# An antibody Fv against a bacterial 3-keto-disaccharide hydrolase domain

The target was a bacterial 3-keto-disaccharide hydrolase domain-containing protein: MKKCTQVLCLLLALLPLAVRSQSNGWISLFNGKSLEGWQVGENASSFSVENGTIKVAGPRAHLFYVGPVGEHSFKNFEFKAQVMTTPGSNSGIYFHTQYQPDGWPSYGYEVQVNNSHTDWRRTGSLYAVDDVKEVYVKDNEWYTEHIIVRGKHVTIKINDKTVVDFTEPDAVGSSDAKRKISRGTFALQGHDPKSVVYFKDIYVKPLAD

The starting binder was an antibody Fv with heavy and light variable domains: VH: EVKLLESGPGLVQPSQTLSLTCTVSGFSSTYSETSWVRQPPGKGLEWIAAINFVGKKTYNSALKSRLSINRDTSKSQVFLKMNSLQTEDTAIYFCTRDEHKDGLVYWGPGTMVTVSS VL: DIQMTQSPPSLSASLGDKVTITCQASQDNSGSLAWYQQKPGKAPRQLIRYVSDLDLGTPSRFSGSGSGRDFSFSISNVASEDIASYYCLQGFPTPTFGAGTKLEIK

Predicted structure:
């Protein structure tokens, strides 16, 4: 009775939003015009839409995908976005996370966006787990950040160059660990007021379990 | 609020092994790294070792051959062992913790370790 | 490992002075450089992270700057509560403290 009623309500709520642009299994997460399907935690003014991009500029904030694609819960997937950093900027892309009203996202992993910030962990780092020290792309230039998660394996590519090839060890799966491979949504990070970063062409390809 | 408390033996003799425990409470949900930092009497701070949330360990290269850092995540504890103690290892030993990108913001009060015959 | 050369080792100032402490890295360092204050008998307190970003509760009279190998920490309008030792810390790839600077008020 309750499960049937909830399923019917969810199906009715999702019908108008079920159709998304697809190409070769790639599904768009960003319509280029609004933050529809995305929700900001703290400091909502840090995120805006500008000329077909998501712009982050302002105090710490995180923009979580909460839309209907994959019921905003992805286990195995490929994710890609075009990213552009201004000089001195830090940002990031979380996966296997969940909506959180404030603070740094507690769940999942962060894939770093940092071409010239003072943090030494560079673009493509699996933050604090398998870090990249080299800078492969320049500020003020668009690049592709591509995240592939399959089983316990994470591959990160910057403009098709593999910069991280990580397999999560079994020991990480303790009951109180929140930084682990599981399932969840994506988030885009606004790091600090000196950091200005742009995102566009945001896609997911769900992969079979 | 995150809180740290060190515990250790106080007095140990040269050539023995030091065993220290850092107990963490009030845990927050971020990338975490727990470090040990020591300070000999009247001297500066020296970073010793760290272990992060995935169990990745880093060591001060000058001390590495004598050090072992481990953890028990179920008890929220981090352990430091230092072999072959010398009198120069006499120091206050602090544990400190980075929650995500904030840096070493959380510190315990320190525990004094005296290495003396 | 990167060595941090911190100077001066000690500093005597009058109330209201501006003081500056420097740290130089042994190689080009873009890491997470921070500044710590330690009062006698206490654990260190982080004042500044990322070279210049003041931590919550750090008075605005404290500042940090620098890039590459050369970093500076300044206290404008020194107050009696600023009597402490000060340390830089760089985080790349293995953390290293500077030797410290003891600040005294004359």
């Amino acid at each position: 009775m309750k499960k049937c009623t909830q399923v019917l309500c969810l199906l009715l709520a999702l019908l108008p939003l079920a159709v998304r642009s697809q190409s070769n299994g790639w599904i768009s997460l960003f319509n280029g015009k609004s933050l529809e399907g995305w929700q900001v935690g703290e400091n909502a003014s840090s995120f805006s839409v500008e000329n077909g991009t998501i712009k982050v500029a302002g105090p710490r904030a995180h923009l979580f995908y909460v839309g209907p694609v994959g019921e905003h819960s992805f286990k195995n997937f490929e994710f890609k976005a075009q990213v552009m950093t201004t000089p001195g900027s830090n940002s990031g892309i979380y996966f296997h996370t969940q909506y959180q009203p404030d603070g740094w996202p507690s769940y999942g992993y962060e894939v770093q966006v940092n071409n010239s910030h003072t943090d030494w962990r560079r673009t493509g780092s699996l933050y604090a787990v398998d870090d990249v020290k080299e800078v492969y792309v320049k500020d003020n230039e668009w690049y592709t950040e591509h995240i592939i998660v399959r089983g316990k394996h994470v591959t990160i590519k910057i403009n098709d160059k593999t910069v991280v090839d990580f397999t999560e060890p079994d020991a990480v799966g303790s009951s109180d660990a929140k930084r682990k491979i599981s399932r969840g949504t994506f988030a885009l990070q606004g790091h600090d007021p000196k950091s200005v970063v742009y995102f566009k062409d945001i896609y997911v390809k769900p992969l079979a379990d | 609020e995150v809180k740290l408390l060190e515990s250790g033996p106080g007095l140990v003799q040269p050539s023995q092994t030091l065993s220290l425990t850092c107990t963490v409470s009030g845990f927050s949900s971020t990338y975490s790294e727990t470090s040990w930092v020591r300070q000999p009497p009247g001297k500066g701070l020296e970073w010793i070792a760290a272990i992060n949330f995935v169990g990745k360990k880093t060591y001060n290269s000058a001390l590495k051959s004598r050090l072992s850092i481990n953890r028990d995540t179920s008890k929220s504890q981090v352990f430091l062992k230092m072999n072959s103690l010398q009198t120069e290892d006499t120091a206050i030993y602090f544990c400190t913790r980075d929650e995500h990108k904030d840096g070493l913001v959380y510190w315990g009060p320190g525990t004094m370790v005296t290495v003396s015959s | 490992d990167i060595q941090m050369t911190q100077s001066p080792p000690s500093l005597s100032a009058s109330l209201g002075d501006k003081v500056t402490i420097t740290c130089q890295a042994s190689q080009d360092n873009s890491g997470s450089l921070a500044w710590y204050q330690q009062k006698p008998g206490k654990a260190p307190r982080q004042l500044i992270r990322y070279v210049s970003d003041l931590d919550l509760g750090t008075p605005s009279r404290f500042s940090g700057s620098g890039s590459g190998r050369d970093f500076s920490f300044s206290i404008s309008n020194v107050a009696s509560e600023d009597i402490a030792s000060y340390y830089c810390l760089q985080g790349f790839p293995t953390p290293t403290f500077g030797a410290g600077t003891k600040l005294e008020i004359k």

The site consisted mostly of target loops, bearing Trp104, His117 to Trp120, Tyr127, Lys178 and Arg179, together with strand residues such as Tyr94, Glu110 and Gln189. Binder residues are always labelled heavy or light below, and all others belong to the target. Numbering runs sequentially along each chain and follows no antibody scheme.

Every structure and effect described here was predicted by computer, not measured. Each step was compared with the parent, the best design up to that point.

## The light-chain loops and their heavy-chain neighbours

Step 1 put methionine in place of heavy Asn52 (CDR-H2), leucine in place of light Tyr50 (CDR-L2) and tryptophan in place of light Phe92 (CDR-L3). Predicted affinity fell sharply, and the parent stayed. Heavy Asn52 had hydrogen-bonded to the Ala128 backbone, light Tyr50 had rested against His117, Asp119 and His191, and light Phe92 had lain against Trp120 and Lys133. The variant could not be placed reliably on the target, so its contacts and the change responsible remained unknown.

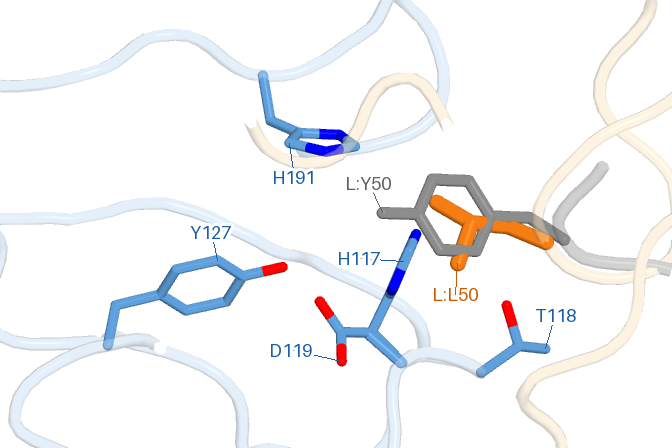
Leucine in place of light Tyr50 near His117, Asp119 and His191, with the old side chain gray, the new one orange and target residues blue. These views use one predicted model apiece and draw its polar contacts as dashes; the text counts only contacts that most of the models share.

Step 2, tyrosine in place of light Phe92 alone, gave a better predicted binder and became the parent. The ring still met Trp120 and Lys133, and the added hydroxyl may have suited a partly polar spot beside a lysine. Elsewhere, heavy His100 exchanged a hydrogen bond to Arg179 for one from its backbone to Trp104, and heavy Tyr31 left Tyr109.

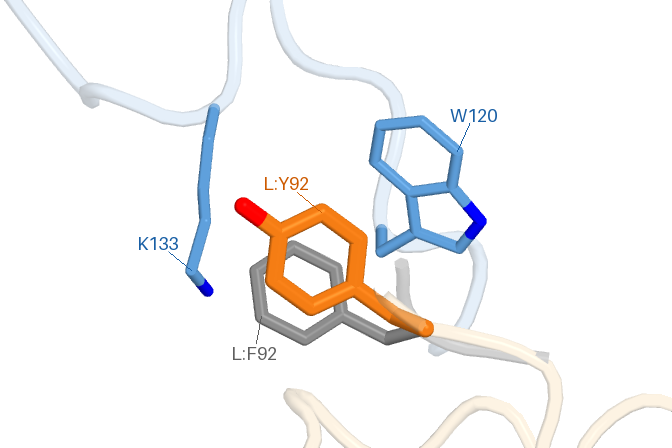
Tyrosine in place of light Phe92, beside Trp120 and Lys133.

Step 3 tried isoleucine in place of light Asn29 (CDR-L1), which was predicted to be highly damaging and was dropped. The asparagine had only grazed Trp120, and the isoleucine made no lasting contact. Light Ser32 also lost Trp120, while backbone hydrogen bonds from light Tyr50 to Thr118 and from heavy His100 to Trp104 disappeared. A branched, hydrophobic residue may have unsettled the loop.

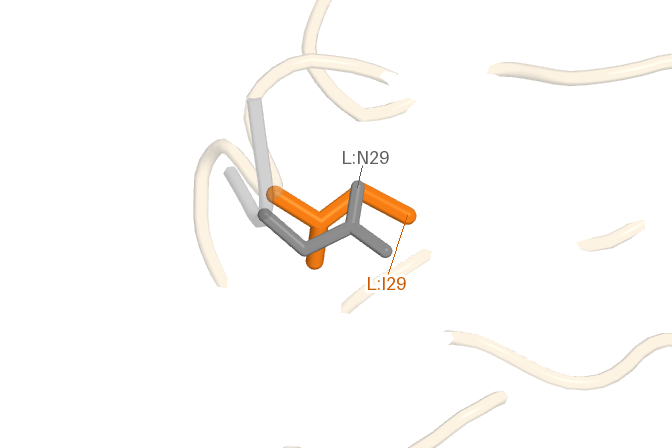
Isoleucine in place of light Asn29, with no target residue near enough to draw.

Step 4 combined valine in place of heavy Phe53 (CDR-H2), glutamine in place of heavy Asp102 (CDR-H3) and isoleucine in place of light Asn29. It was much less likely to bind, by the model, and was discarded. The phenylalanine had covered Tyr109, Val129 and Arg179, whereas valine reached only Arg179. Heavy position 102 brushed Trp104 either way. The isoleucine, again without steady contact, could have accounted for the loss by itself.

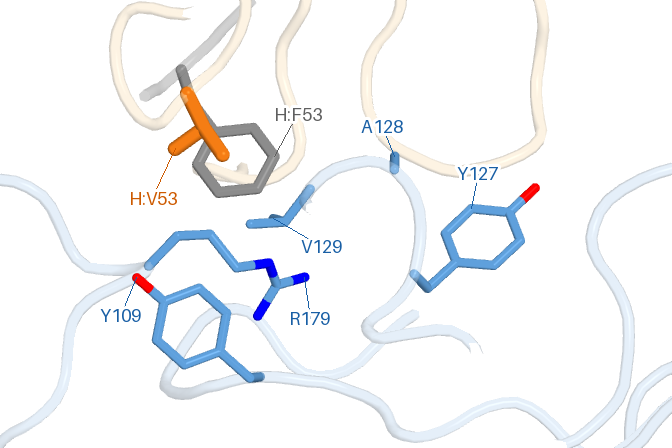
Valine in place of heavy Phe53, with Tyr109, Val129 and Arg179.

In step 5, asparagine in place of light Gly31 (CDR-L1) was predicted to be strongly deleterious, leaving the parent unchanged. Glycine had scarcely met Thr118, and asparagine pressed against it, but light Tyr50 lost its backbone bond to Thr118 and its contact with Asp119. The added side chain perhaps crowded this target loop or altered a backbone shape that glycine permitted.

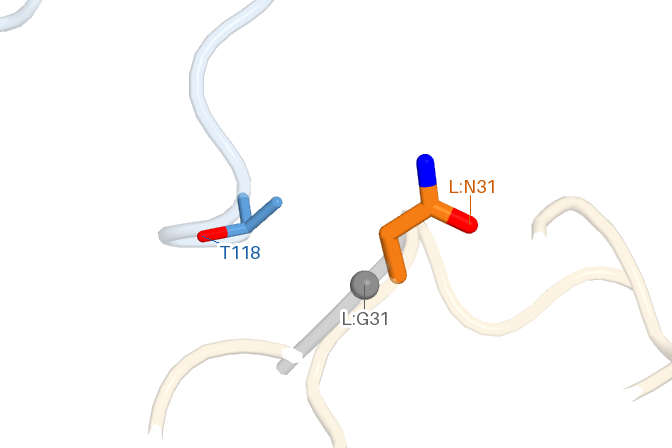
Asparagine in place of light Gly31, next to Thr118.

## The heavy-chain loops around Arg179

Step 6 introduced asparagine in place of heavy Tyr31 (CDR-H1) and valine in place of light Ser30 (CDR-L1). Predicted affinity rose greatly, and both were carried forward. In the parent, heavy Tyr31 had held no steady contact, whereas the asparagine hydrogen-bonded to the Lys178 backbone. The valine gave up the serine's contact with Trp120. In CDR-H3, heavy Lys101 gained a bond to the Ser91 backbone and contact with Gln189, and heavy Asp102 settled against Trp104. The heavy chain may have seated better, although neither change could be credited separately.

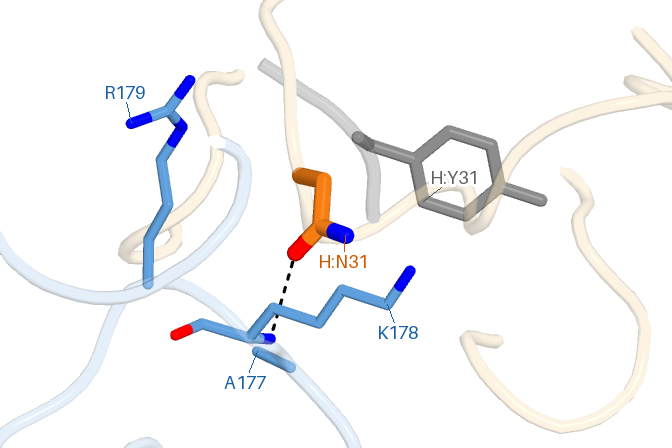
Asparagine in place of heavy Tyr31, with Ala177, Lys178 and Arg179.

Step 7 brought valine in place of heavy Phe53, leucine in place of heavy Gly55 (CDR-H2) and glutamate in place of light Gly91 (CDR-L3). The combination was predicted to be advantageous and became the parent. Valine again kept only Arg179, but leucine reached Val172 where glycine had made no steady contact, and heavy Val54 gained Phe166. The glutamate skimmed Trp120 and Arg121, while at Lys133 light Asn29 gained a contact and light Tyr92 lost a hydrogen bond. Fuller coverage of the hydrophobic patch was a plausible contributor, and the large ring at heavy 53 appeared dispensable in this setting.

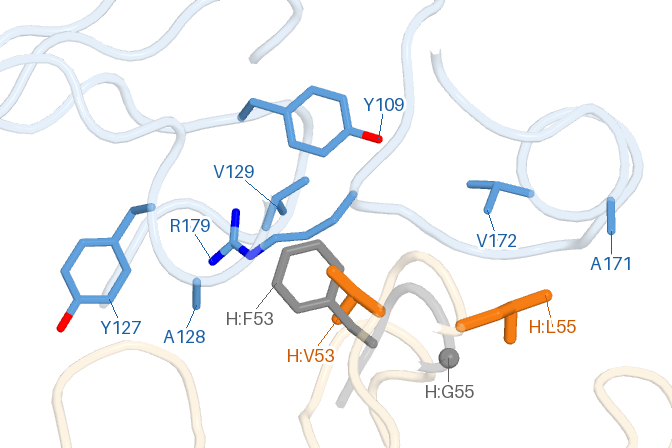
Valine in place of heavy Phe53 and leucine in place of heavy Gly55, with Tyr109, Val129, Val172 and Arg179.

Step 8 placed threonine at heavy Asn31, tyrosine at heavy His100 and serine at heavy Lys101. This poorer predicted binder was not kept. Heavy Asn31, by then bonded to the Arg179 backbone, gave way to a threonine touching Ala177. The histidine had hydrogen-bonded to Tyr94, Glu110 and Arg179, but tyrosine merely leaned on Trp104 and Ser106. The lysine had formed a salt bridge with Glu110 and hydrogen bonds to Asn90, Ser91, Gln112 and Gln189, while serine only touched Tyr127. New bonds at the periphery apparently failed to compensate for this polar network.

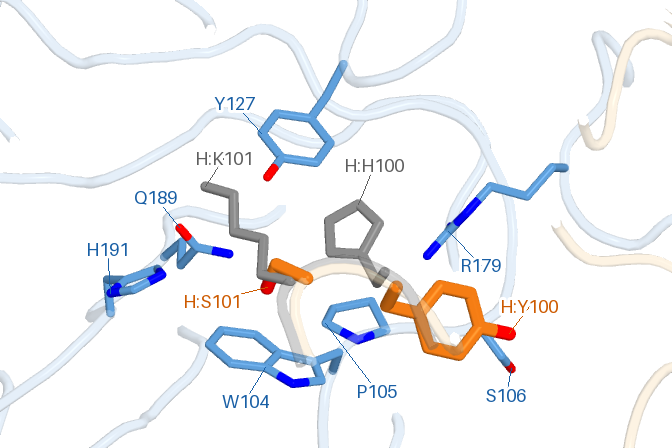
Serine in place of heavy Lys101 and tyrosine in place of heavy His100, with Trp104, Ser106, Tyr127 and Gln189.

## The aromatic side chains

Step 9, with threonine in place of light Tyr50 and arginine in place of light Tyr92, gave a far poorer predicted binder and was set aside. Threonine kept His117 and the backbone bond to Thr118 but no longer reached Asp119 or His191. Arginine kept Trp120 and lost Lys133, whose like charge may have repelled it. Either missing ring could have mattered.

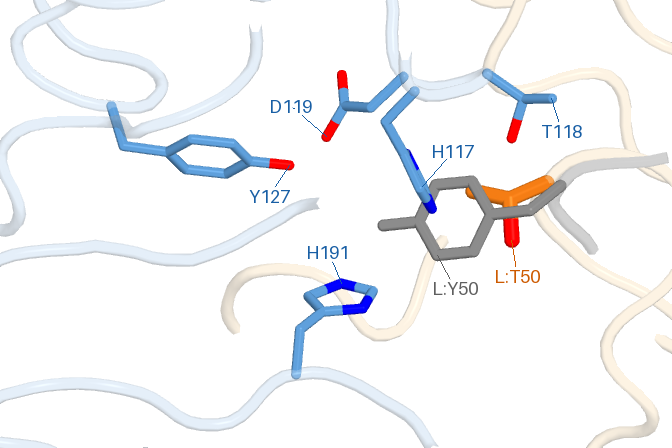
Threonine in place of light Tyr50, with His117, Thr118, Asp119 and His191.

Step 10 used leucine in place of heavy Phe27 (CDR-H1), glycine in place of heavy Asn31 and phenylalanine in place of light Tyr92. The set was predicted to be neutral, so the parent remained. Leucine lost a faint contact with Lys178, glycine lost Arg179, and phenylalanine preserved both Trp120 and Lys133. Neither the asparagine's bond nor the tyrosine's hydroxyl seemed essential here. Step 6 may therefore have owed more to removing heavy Tyr31, or to the light-chain valine, than to the new bond.

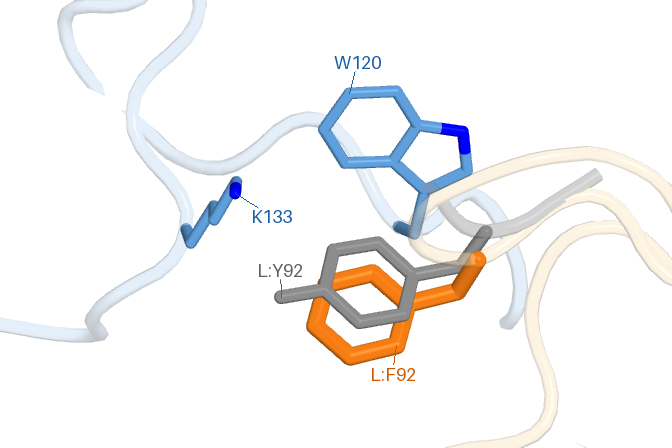
Phenylalanine in place of light Tyr92, beside Trp120 and Lys133.

## The Glu110 pocket and its surroundings

Step 11 paired tyrosine in place of heavy Phe27 with methionine in place of heavy Lys101. Predicted affinity fell steeply, and neither was retained. The tyrosine lost only the marginal Lys178 contact. Methionine lay against Tyr127 and Ala128 without the lysine's salt bridge or hydrogen bonds, and heavy His100 lost its bond to Tyr94. A long chain lacking a charged tip seemed a poor match for this pocket.

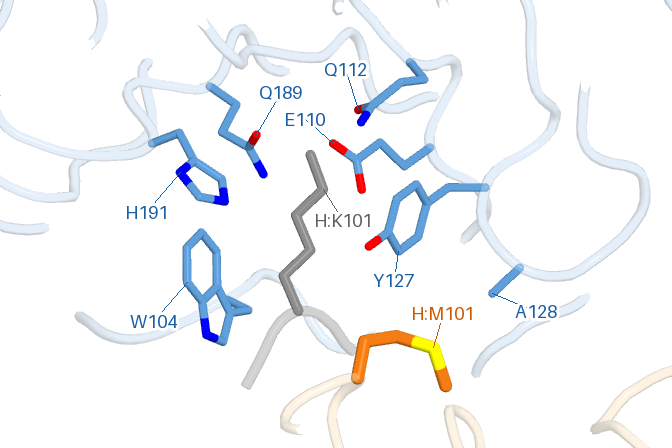
Methionine in place of heavy Lys101, with Glu110, Gln112, Tyr127, Ala128 and Gln189.

Step 12 tested asparagine in place of heavy Ser29 (CDR-H1), alanine in place of heavy Val53 and threonine in place of light Glu91. The model found this design less likely to bind, and the parent stood. Asparagine lost the serine's slight touch on Lys178, alanine retained Arg179, and threonine gained a hydrogen bond to Trp120. Heavy Asp102 formed a salt bridge with Arg121 but approached the like-charged Asp119, while heavy Lys101 lost its bonds to Asn90 and Ser91. That shift in CDR-H3 may have outweighed the gains.

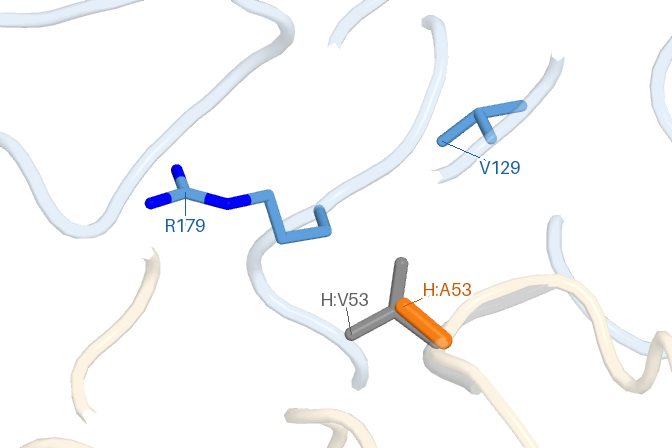
Alanine in place of heavy Val53, with Val129 and Arg179.

Step 13, isoleucine in place of heavy Lys101 with alanine in place of light Ser32 (CDR-L1), was predicted to be very damaging and was abandoned. Alanine preserved the serine's backbone-to-backbone bond with Thr118. Isoleucine still met Trp104 and Tyr127 but made none of the lysine's polar contacts, making it the likelier cause.

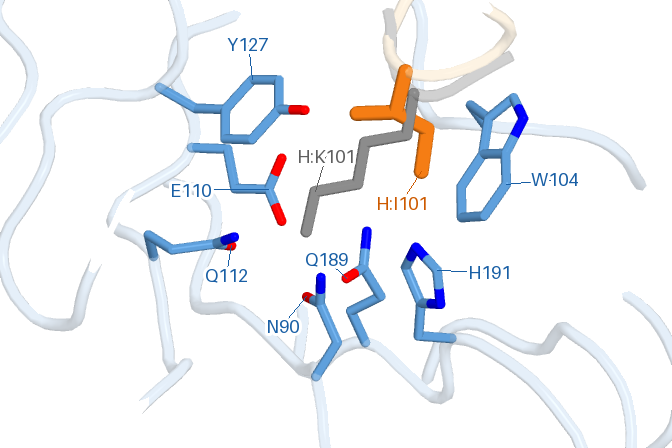
Isoleucine in place of heavy Lys101, with Asn90, Trp104, Glu110, Tyr127 and Gln189.

Step 14 put arginine in place of heavy Glu99 (CDR-H3) and aspartate in place of light Ser32. The pair was predicted to be tolerated without real gain, so the parent was kept. Heavy position 99 only brushed Trp104 with either charge. The aspartate exchanged the Thr118 bond for one to the Trp120 backbone but sat near the negative Asp119, while heavy Asp102 gained a salt bridge with Arg60. Gains and losses may have cancelled.

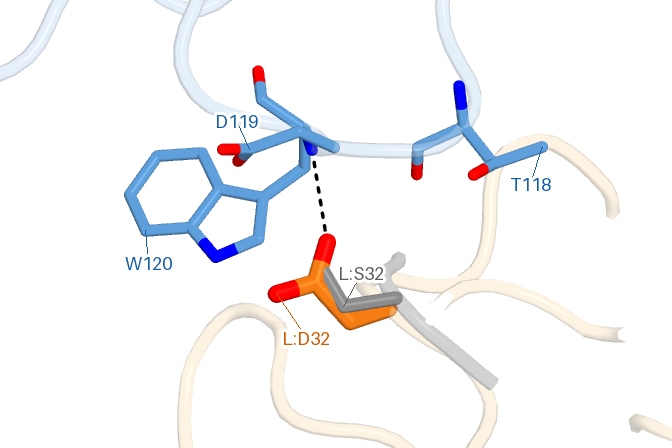
Aspartate in place of light Ser32, with Thr118, Asp119 and Trp120.

## The interface as a whole

The best design came from step 7: VH: EVKLLESGPGLVQPSQTLSLTCTVSGFSSTNSETSWVRQPPGKGLEWIAAINVVLKKTYNSALKSRLSINRDTSKSQVFLKMNSLQTEDTAIYFCTRDEHKDGLVYWGPGTMVTVSS VL: DIQMTQSPPSLSASLGDKVTITCQASQDNVGSLAWYQQKPGKAPRQLIRYVSDLDLGTPSRFSGSGSGRDFSFSISNVASEDIASYYCLQEYPTPTFGAGTKLEIK

It carried heavy Asn31, Val53 and Leu55 and light Val30, Glu91 and Tyr92. It was a far better predicted binder than the start, with a confidently modelled interface.

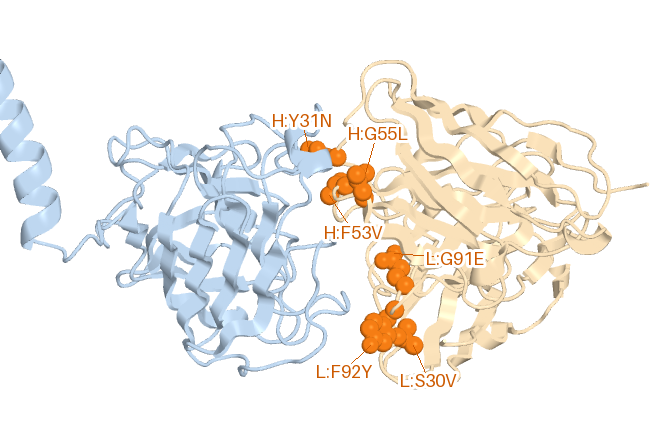
The whole final complex, with the target pale blue, the binder pale orange and side chains that differ from the start as orange spheres.

The predictions favored a polar core, with heavy Lys101 reaching Glu110 and heavy His100 bonding to Tyr94, Glu110 and Arg179. Every design lacking that lysine fared worse, although it was never changed alone. Around this core they favored aliphatic residues at heavy 53 to 55 facing Arg179, Val129, Phe166 and Val172, and a small residue at heavy 31. On the light chain they favored tyrosine at 50 against His117, Asp119 and His191, and tyrosine or phenylalanine at 92 against Trp120 and Lys133. They argued against uncharged replacements for heavy Lys101 and, most directly, against isoleucine at light 29 or asparagine at light 31, where even residues with little target contact mattered.